Q: The target is the type IV secretion protein Rhs from Lysobacter, possibly a single domain of it: MATKAEDRGLTSGEVAMLRQVFGSSVDYSAVKLHNHGYWMLFGFQPDDTATAPNGEIYLPAELFKADFSLEMDVHKRLLVHEMTHVWQYQLGYPVKRVRAPRPRMSYAYTLAVGRKLRDYNMEAQGNILADYFLVKFRNAQNEVYEARYARYPNVLPLYESVLAPFIANPAETTNLPQVTE

The starting minibinder is: QLTPGMTRKEALEVVYELIIEFMDEDVPPPLTEEEKRKFKESWESGEDPEFSYEELESMVRRLLKAKQ

The predicted pose of the binder on its target:
Amino acid sequence: MATKAEDRGLTSGEVAMLRQVFGSSVDYSAVKLHNHGYWMLFGFQPDDTATAPNGEIYLPAELFKADFSLEMDVHKRLLVHEMTHVWQYQLGYPVKRVRAPRPRMSYAYTLAVGRKLRDYNMEAQGNILADYFLVKFRNAQNEVYEARYARYPNVLPLYESVLAPFIANPAETTNLPQVTE
Amino acid sequence: QLTPGMTRKEALEVVYELIIEFMDEDVPPPLTEEEKRKFKESWESGEDPEFSYEELESMVRRLLKAKQ
Repeated sequence: MATKAEDRGLTSGEVAMLRQVFGSSVDYSAVKLHNHGYWMLFGFQPDDTATAPNGEIYLPAELFKADFSLEMDVHKRLLVHEMTHVWQYQLGYPVKRVRAPRPRMSYAYTLAVGRKLRDYNMEAQGNILADYFLVKFRNAQNEVYEARYARYPNVLPLYESVLAPFIANPAETTNLPQVTE
Repeated sequence: QLTPGMTRKEALEVVYELIIEFMDEDVPPPLTEEEKRKFKESWESGEDPEFSYEELESMVRRLLKAKQ
């Protein structure tokens, strides 16, 4: 349903979906979705890019949905990615201050046994968690951001190795990024 | 906030810090349309914005004045 853009909280379906990843580590009632870009970033954000700089999510009109839990997996994935920045923010990570001066920050990631979520920058964390959601909960591995994993046999244990501390307790601040590259 | 001998990269970092302060107060920073375009191009390309030191110095002075 295409509706007029208005700011809103998360729907109950969205919260149920996001709890699969973040559990109780996020205060979902504090989250607002805005059907416009983050104008305080000078409108220089690309027209088709979502952001979550301050614990709230800003979505250009073409990305905004009335309820992401009713949308296709590519749209659900977007919400998980942006909620990762909400999660980072709520745990005290300075999202704006780290991201704004680093336009080169890589969204790509390479998983490895021995690496943990904290070893990835804030944008890679967003893609790791969003891709994990697709693999674990959506049977949608072919739609992950990181193309090397889209057809990777038996990929879930690799995600779970990297995410073990996060899965055990997503509220641990030691999960927050310890790198900015 | 500017200091003698500051590099272009350090000046850019000062610009970002000032911009973030405006954003934290929900107040638009007073940037020109050309400055906004360069930041947008930077984000689209993944490269640092192409400002000279003089342009960055001008922005710092303007942003500081606007905070008063």

A: All structures and binding outcomes here are inferred by computation, not observed in experiments.

Q: The first variant makes the binder swaps p.Ile19Val, p.Asp24Gly and p.Phe39Val. Ile19 has no steady contact, Asp24 forms a salt bridge with target Lys96, and Phe39 rests on target Phe44. What happens?

A: The modelled interface deteriorates sharply, and no reliable pose emerges. Glycine cannot keep the salt bridge and tends to weaken helices, while valine offers Phe44 less surface. Either could contribute. The starting sequence remains the working design.

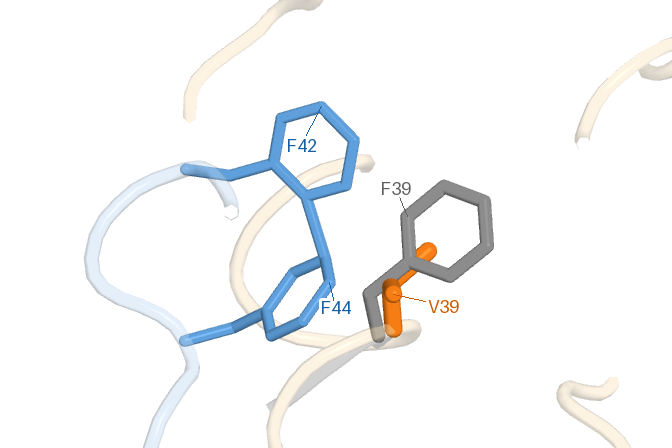
Binder swap p.Phe39Val is laid onto the earlier pose near target Phe42 and Phe44, with the old side chain gray, the new one orange and target residues blue. Here and below, any dashes link polar atoms that lie close in one sampled model; the text goes by what most predictions agree on, which may be fewer bonds.

Q: What about p.Asp26Tyr with p.Lys40Tyr? Binder Asp26, in a loop, grazes target Met40, and Lys40, in helix 2, pairs with target Asp47.

A: This variant is expected to reduce affinity and is set aside. Its placement is uncertain. Losing the charge pair or accommodating two bulky rings might be responsible.

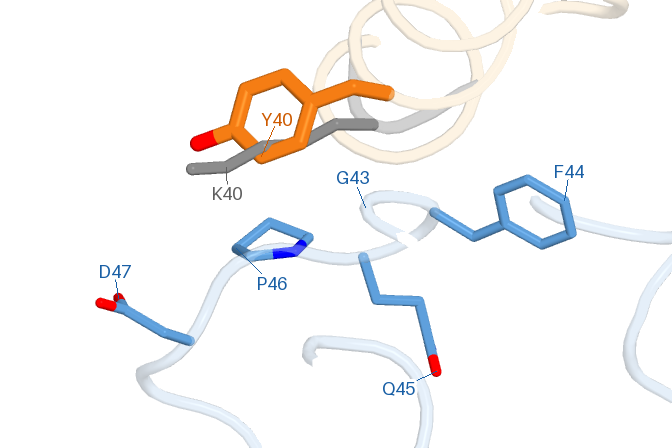
Binder swap p.Lys40Tyr is shown with target residues Gly43 through Asp47.

Q: Binder Lys36, in helix 2, lies against target Phe42. How does p.Lys36Thr fare?

A: The modelled interface holds level, so the working design stays. The shorter threonine makes no steady contact. Binder Pro28 gains packing on target Trp39, while binder Met23 loses target Tyr38. The lysine's contact seems dispensable here.

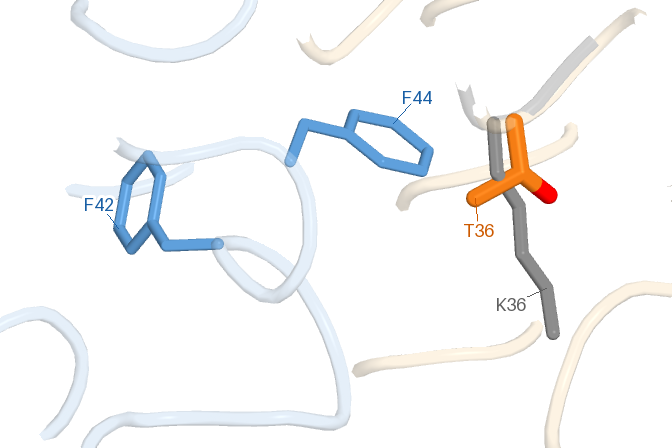
Binder swap p.Lys36Thr appears beside target Phe42 and Phe44.

Q: And p.Ile20Leu, in helix 1, where the isoleucine packs against target Arg97?

A: Expected affinity is about the same, and the swap is not kept. Leucine also packs against Arg97, suggesting that either isomer suits the arginine's hydrocarbon stem. Binder Met23 gains a backbone hydrogen bond to target Lys96 but loses target Tyr38, and binder Asp48 gains a salt bridge with target Arg104.

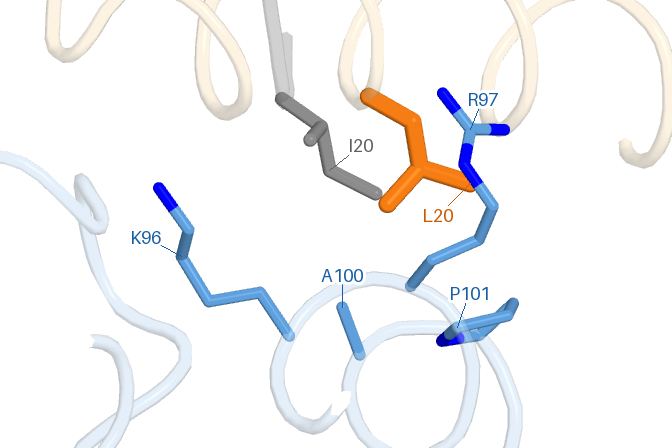
Binder swap p.Ile20Leu is drawn with target Lys96, Arg97, Ala100 and Pro101.

Q: Binder Asp48, in the loop after helix 2, only brushes target Pro103 and Arg104. What does p.Asp48Tyr do?

A: The modelled interface improves greatly, and this becomes the working design. Tyrosine packs against both residues. An aromatic face suits a proline ring and an arginine side chain, which probably turns a marginal contact into a useful one.

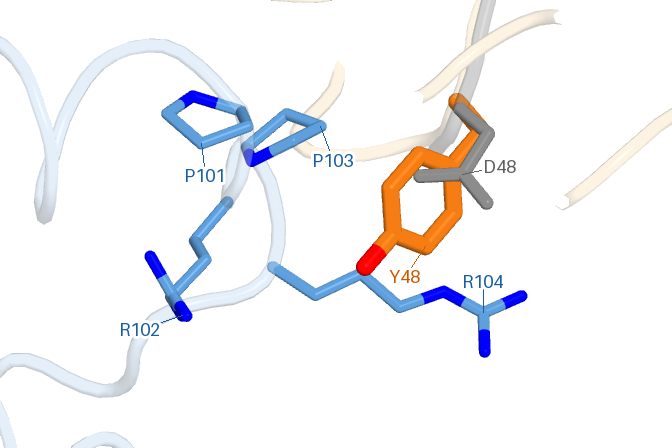
Binder swap p.Asp48Tyr is shown with target Pro101, Arg102, Pro103 and Arg104.

Q: Next come p.Glu17Val, p.Phe39Tyr and p.Glu47Lys. Binder Glu17 and Glu47 form salt bridges with target Arg97 and Arg104, respectively, and Phe39 contacts target Phe44. What is predicted?

A: A large loss of affinity is expected, so the variant is dropped. It has no dependable pose. Both salt bridges lose their acid, and lysine would bring like charge near Arg104. That is a plausible cause, though the added hydroxyl at position 39 cannot be judged separately.

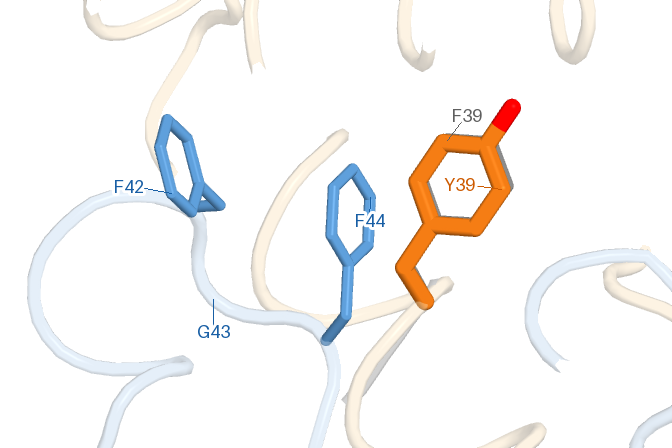
Binder swap p.Phe39Tyr appears with target Phe42, Gly43 and Phe44.

Q: How about p.Tyr16Glu, p.Phe39Leu and p.Glu47Leu? Binder Tyr16, in helix 1, covers target Ala100 and Pro101, while Phe39 meets target Phe44 and Glu47 pairs with target Arg104.

A: Here the modelled interface deteriorates severely, leaving the working design in place. The binding arrangement is unresolved. Putting a charge against a nonpolar patch and removing Arg104's partner both look costly, but no swap can be singled out.

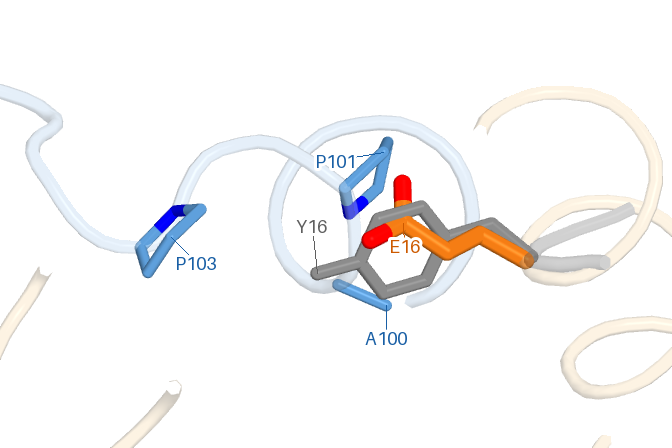
Binder swap p.Tyr16Glu is drawn near target Ala100, Pro101 and Pro103.

Q: Another variant combines p.Tyr16Trp, p.Lys40Gln and p.Gly46Met. Binder Tyr16 sits on target Ala100 and Pro101, Lys40 pairs with target Asp47, and loop residue Gly46 skims target Pro103 and Arg104. How does it compare?

A: It is expected to enhance affinity, and all three swaps enter the working design. Trp16 keeps the tyrosine's contacts and reaches target Trp39. Gln40 trades the salt bridge for packing on target Phe44 and Gln45, plus a hydrogen bond to the Gln45 backbone. Met46 makes only glancing contact.

Nearby, binder Ile20 gains target Lys96 and loses Ala100, binder Trp43 gains target Trp39 and loses Arg99, and binder Met23 slips off Lys96. The broader ring and the new hydrogen bond may both help, but their contributions are not isolated.

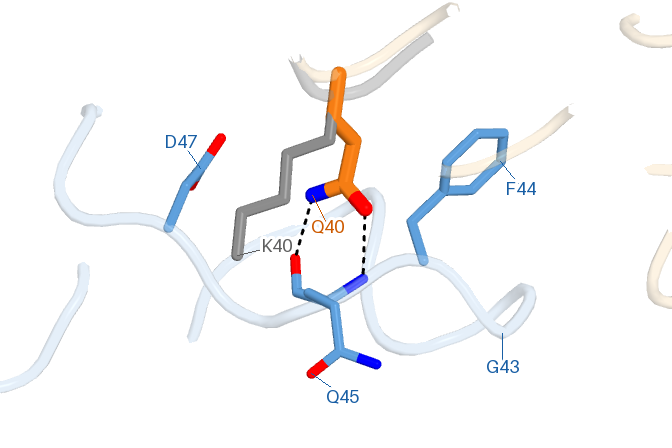
Binder swap p.Lys40Gln is shown with target Gly43, Phe44, Gln45 and Asp47.

Q: Binder Met23, in helix 1, now nestles against target Trp39 and Phe42. What follows from p.Met23Leu?

A: No real change in affinity is predicted, and methionine stays. Leucine keeps both aromatic partners and adds target Lys96. Either medium-sized hydrophobic side chain appears to serve.

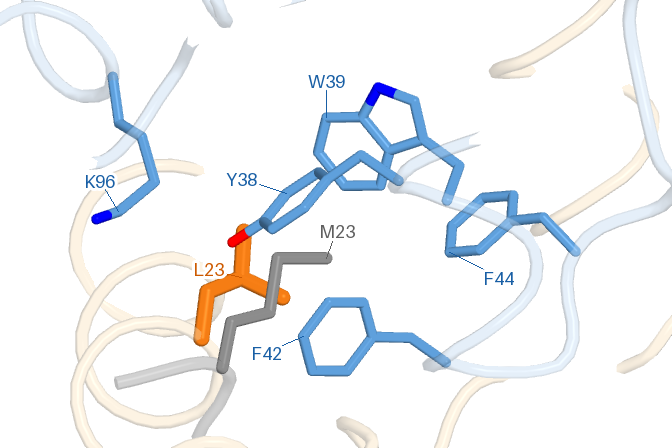
Binder swap p.Met23Leu appears among target Tyr38, Trp39, Phe42, Phe44 and Lys96.

Q: And p.Asp26Glu, where the binder's aspartate now just grazes target Phe42?

A: The modelled interface is essentially unchanged, so the swap is not adopted. Glutamate also only grazes Phe42, and lengthening an acid at the periphery presumably matters little.

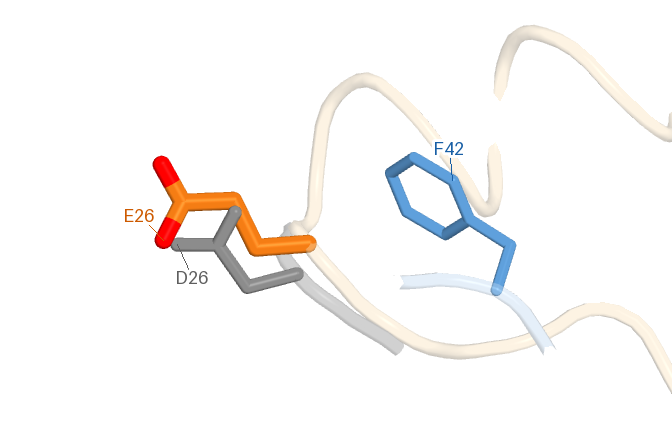
Binder swap p.Asp26Glu is drawn beside target Phe42.

Q: What if p.Met23Leu comes with p.Lys36Arg and p.Met46Phe? Binder Met23 contacts target Trp39 and Phe42. Lys36 now packs on target Gly43 and Phe44 and hydrogen-bonds to the Gly43 backbone. Met46 brushes target Pro103, Arg104, Met105 and Tyr107.

A: Predicted affinity stays about level, and none of these is carried forward. Leu23 again adds target Lys96, Arg36 reproduces the lysine's contacts, and Phe46 settles against Pro103 and Tyr107. Extra packing evidently need not bring a net gain.

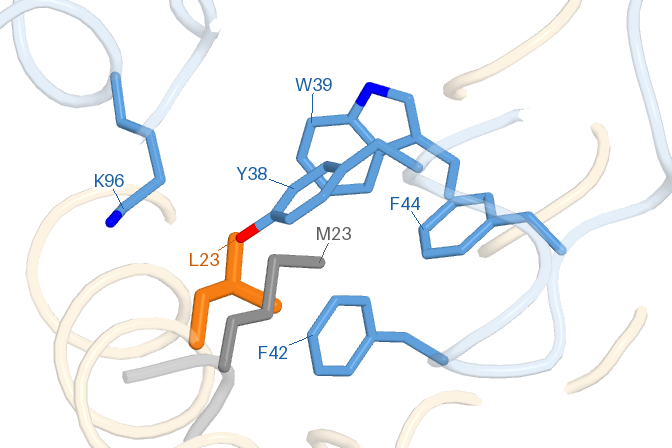
Binder swap p.Met23Leu is shown for this variant with target Tyr38, Trp39, Phe42, Phe44 and Lys96.

Q: Consider p.Met46Ile with p.Tyr48Gly. Binder Met46 lightly touches the target loop around Pro103, and Tyr48 lies against target Pro103 and Arg104. What is the result?

A: The pair is expected to reduce affinity greatly and is discarded. No trustworthy pose is found. Glycine removes the ring that helped when introduced alone and makes the loop more flexible, so it is the likelier cause, although isoleucine may contribute.

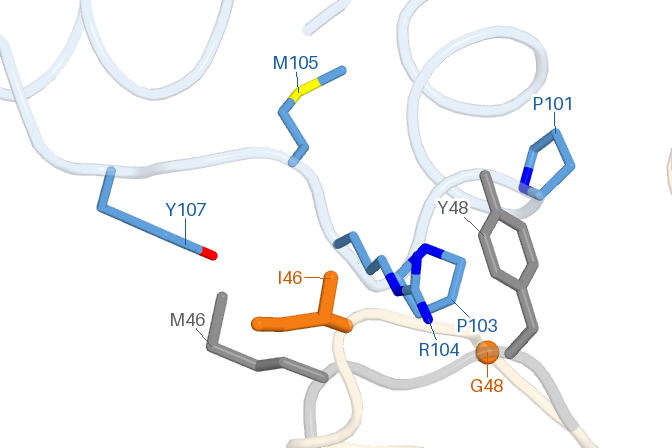
Binder swaps p.Met46Ile and p.Tyr48Gly are laid onto the earlier pose near target Pro101, Pro103, Arg104, Met105 and Tyr107.

Q: What about p.Pro4Glu with p.Phe39Ile? Binder Pro4, in a loop, has no steady target contact, and Phe39 rests on target Phe44.

A: The modelled interface improves, and both swaps join the working design. Glu4 also makes no steady contact, and Ile39 still packs against Phe44, so the contacts do not explain the gain. Position 39 apparently need not be aromatic. The earlier valine and leucine came with other disruptive swaps and give no clean comparison.

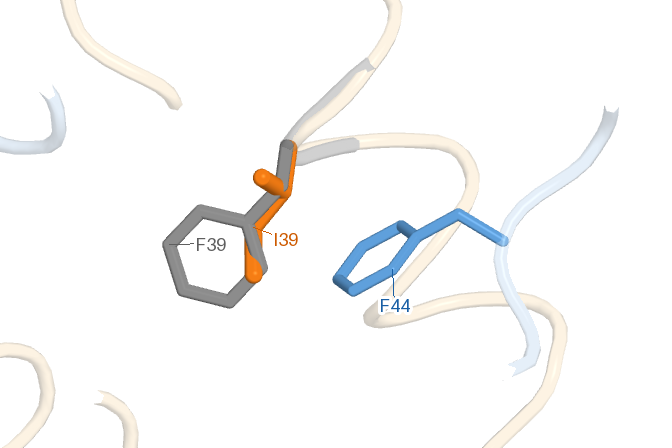
Binder swap p.Phe39Ile appears next to target Phe44.

Q: Now take p.Ile20Trp, p.Gln40Trp and p.Glu47Trp. Binder Ile20 packs against target Lys96 and Arg97, Gln40 meets target Phe44 and hydrogen-bonds to Gln45, and Glu47 pairs with target Arg104. How does that fare?

A: The modelled interface deteriorates badly, and the working design stands. The variant cannot be placed with confidence. Three large rings may crowd the surface while displacing useful polar contacts. Every variant replacing Glu47 does poorly, though always alongside other swaps.

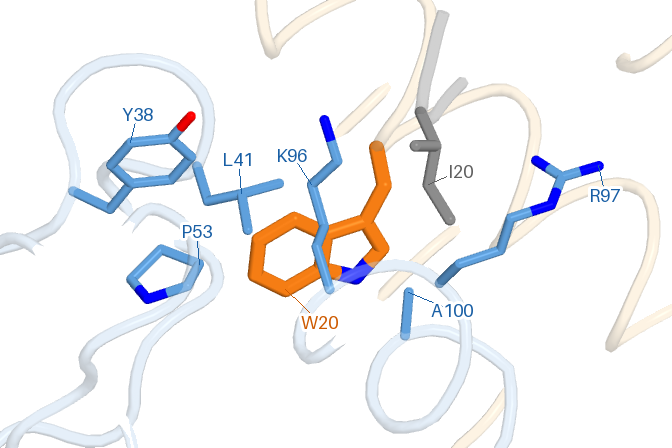
Binder swap p.Ile20Trp is drawn with target Tyr38, Leu41, Pro53, Lys96, Arg97 and Ala100.

Q: Binder Tyr48 packs against target Pro103 and Arg104. What does p.Tyr48Trp do on its own?

A: It is expected to reduce affinity sharply, so tyrosine stays. Tryptophan touches the same residues, and binder Trp43 even gains packing on target Arg99 and Ala100. The contacts leave the loss unexplained. Perhaps tyrosine's shape or hydroxyl suits the site in a way the larger ring cannot.

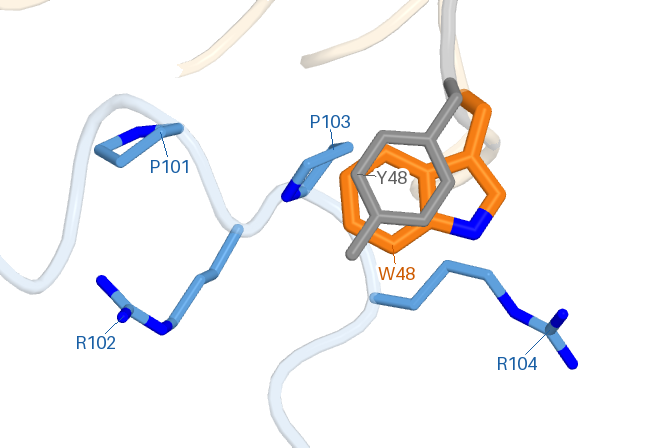
Binder swap p.Tyr48Trp is shown with target Pro101, Arg102, Pro103 and Arg104.

Q: And p.Val27Tyr with p.Ile39Glu? Binder Val27, in a loop, skims target Phe42, and Ile39 contacts target Phe44.

A: A steep drop in affinity is predicted, and neither swap is kept. There is no reliable pose to inspect. Glutamate would put a charge against a nonpolar ring, a likely penalty, though the bulkier Tyr27 could also interfere.

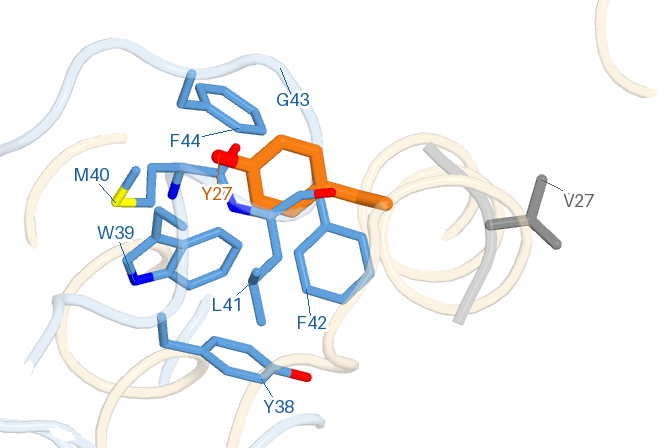
Binder swap p.Val27Tyr is laid onto the earlier pose beside target residues Tyr38 through Phe44.

Q: Which design comes out best overall?

A: The working design carrying p.Pro4Glu, p.Tyr16Trp, p.Phe39Ile, p.Lys40Gln, p.Gly46Met and p.Asp48Tyr. Its modelled interface is confidently placed and greatly improved over the start. Its sequence is: QLTEGMTRKEALEVVWELIIEFMDEDVPPPLTEEEKRKIQESWESMEYPEFSYEELESMVRRLLKAKQ

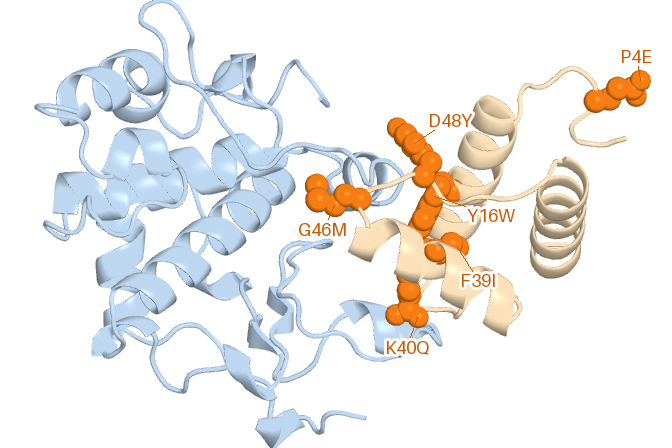
The whole final complex is shown with the target pale blue, the binder pale orange and side chains that differ from the start as orange spheres.

Q: What does this target want from a binder?

A: The predictions favor nonpolar packing supported by acids that meet the target's basic residues. The clearest preference is tyrosine at binder position 48, against target Pro103 and Arg104, where neither aspartate nor tryptophan matches it.

In helix 1, they favor an aromatic at 16 over target Ala100 and Pro101, isoleucine or leucine at 20 against target Arg97, and methionine or leucine at 23 against target Trp39 and Phe42. In helix 2, a hydrophobic residue such as Ile39 meets target Phe44, and Gln40 hydrogen-bonds to the target's Gln45 backbone. Binder Trp43, on target Trp39 and Phe44, and binder Pro28 and Pro29, on target Phe42, also carry contacts but are never varied.

Binder Glu17, Asp24 and Glu47 appear worth keeping for target Arg97, Lys96 and Arg104, respectively, while positions 26, 36 and 46 tolerate some change. The predictions discourage losing those acids, placing charge at 16 or 39, putting glycine at 48 and adding several bulky rings at once, though these cautions all rest on combined swaps.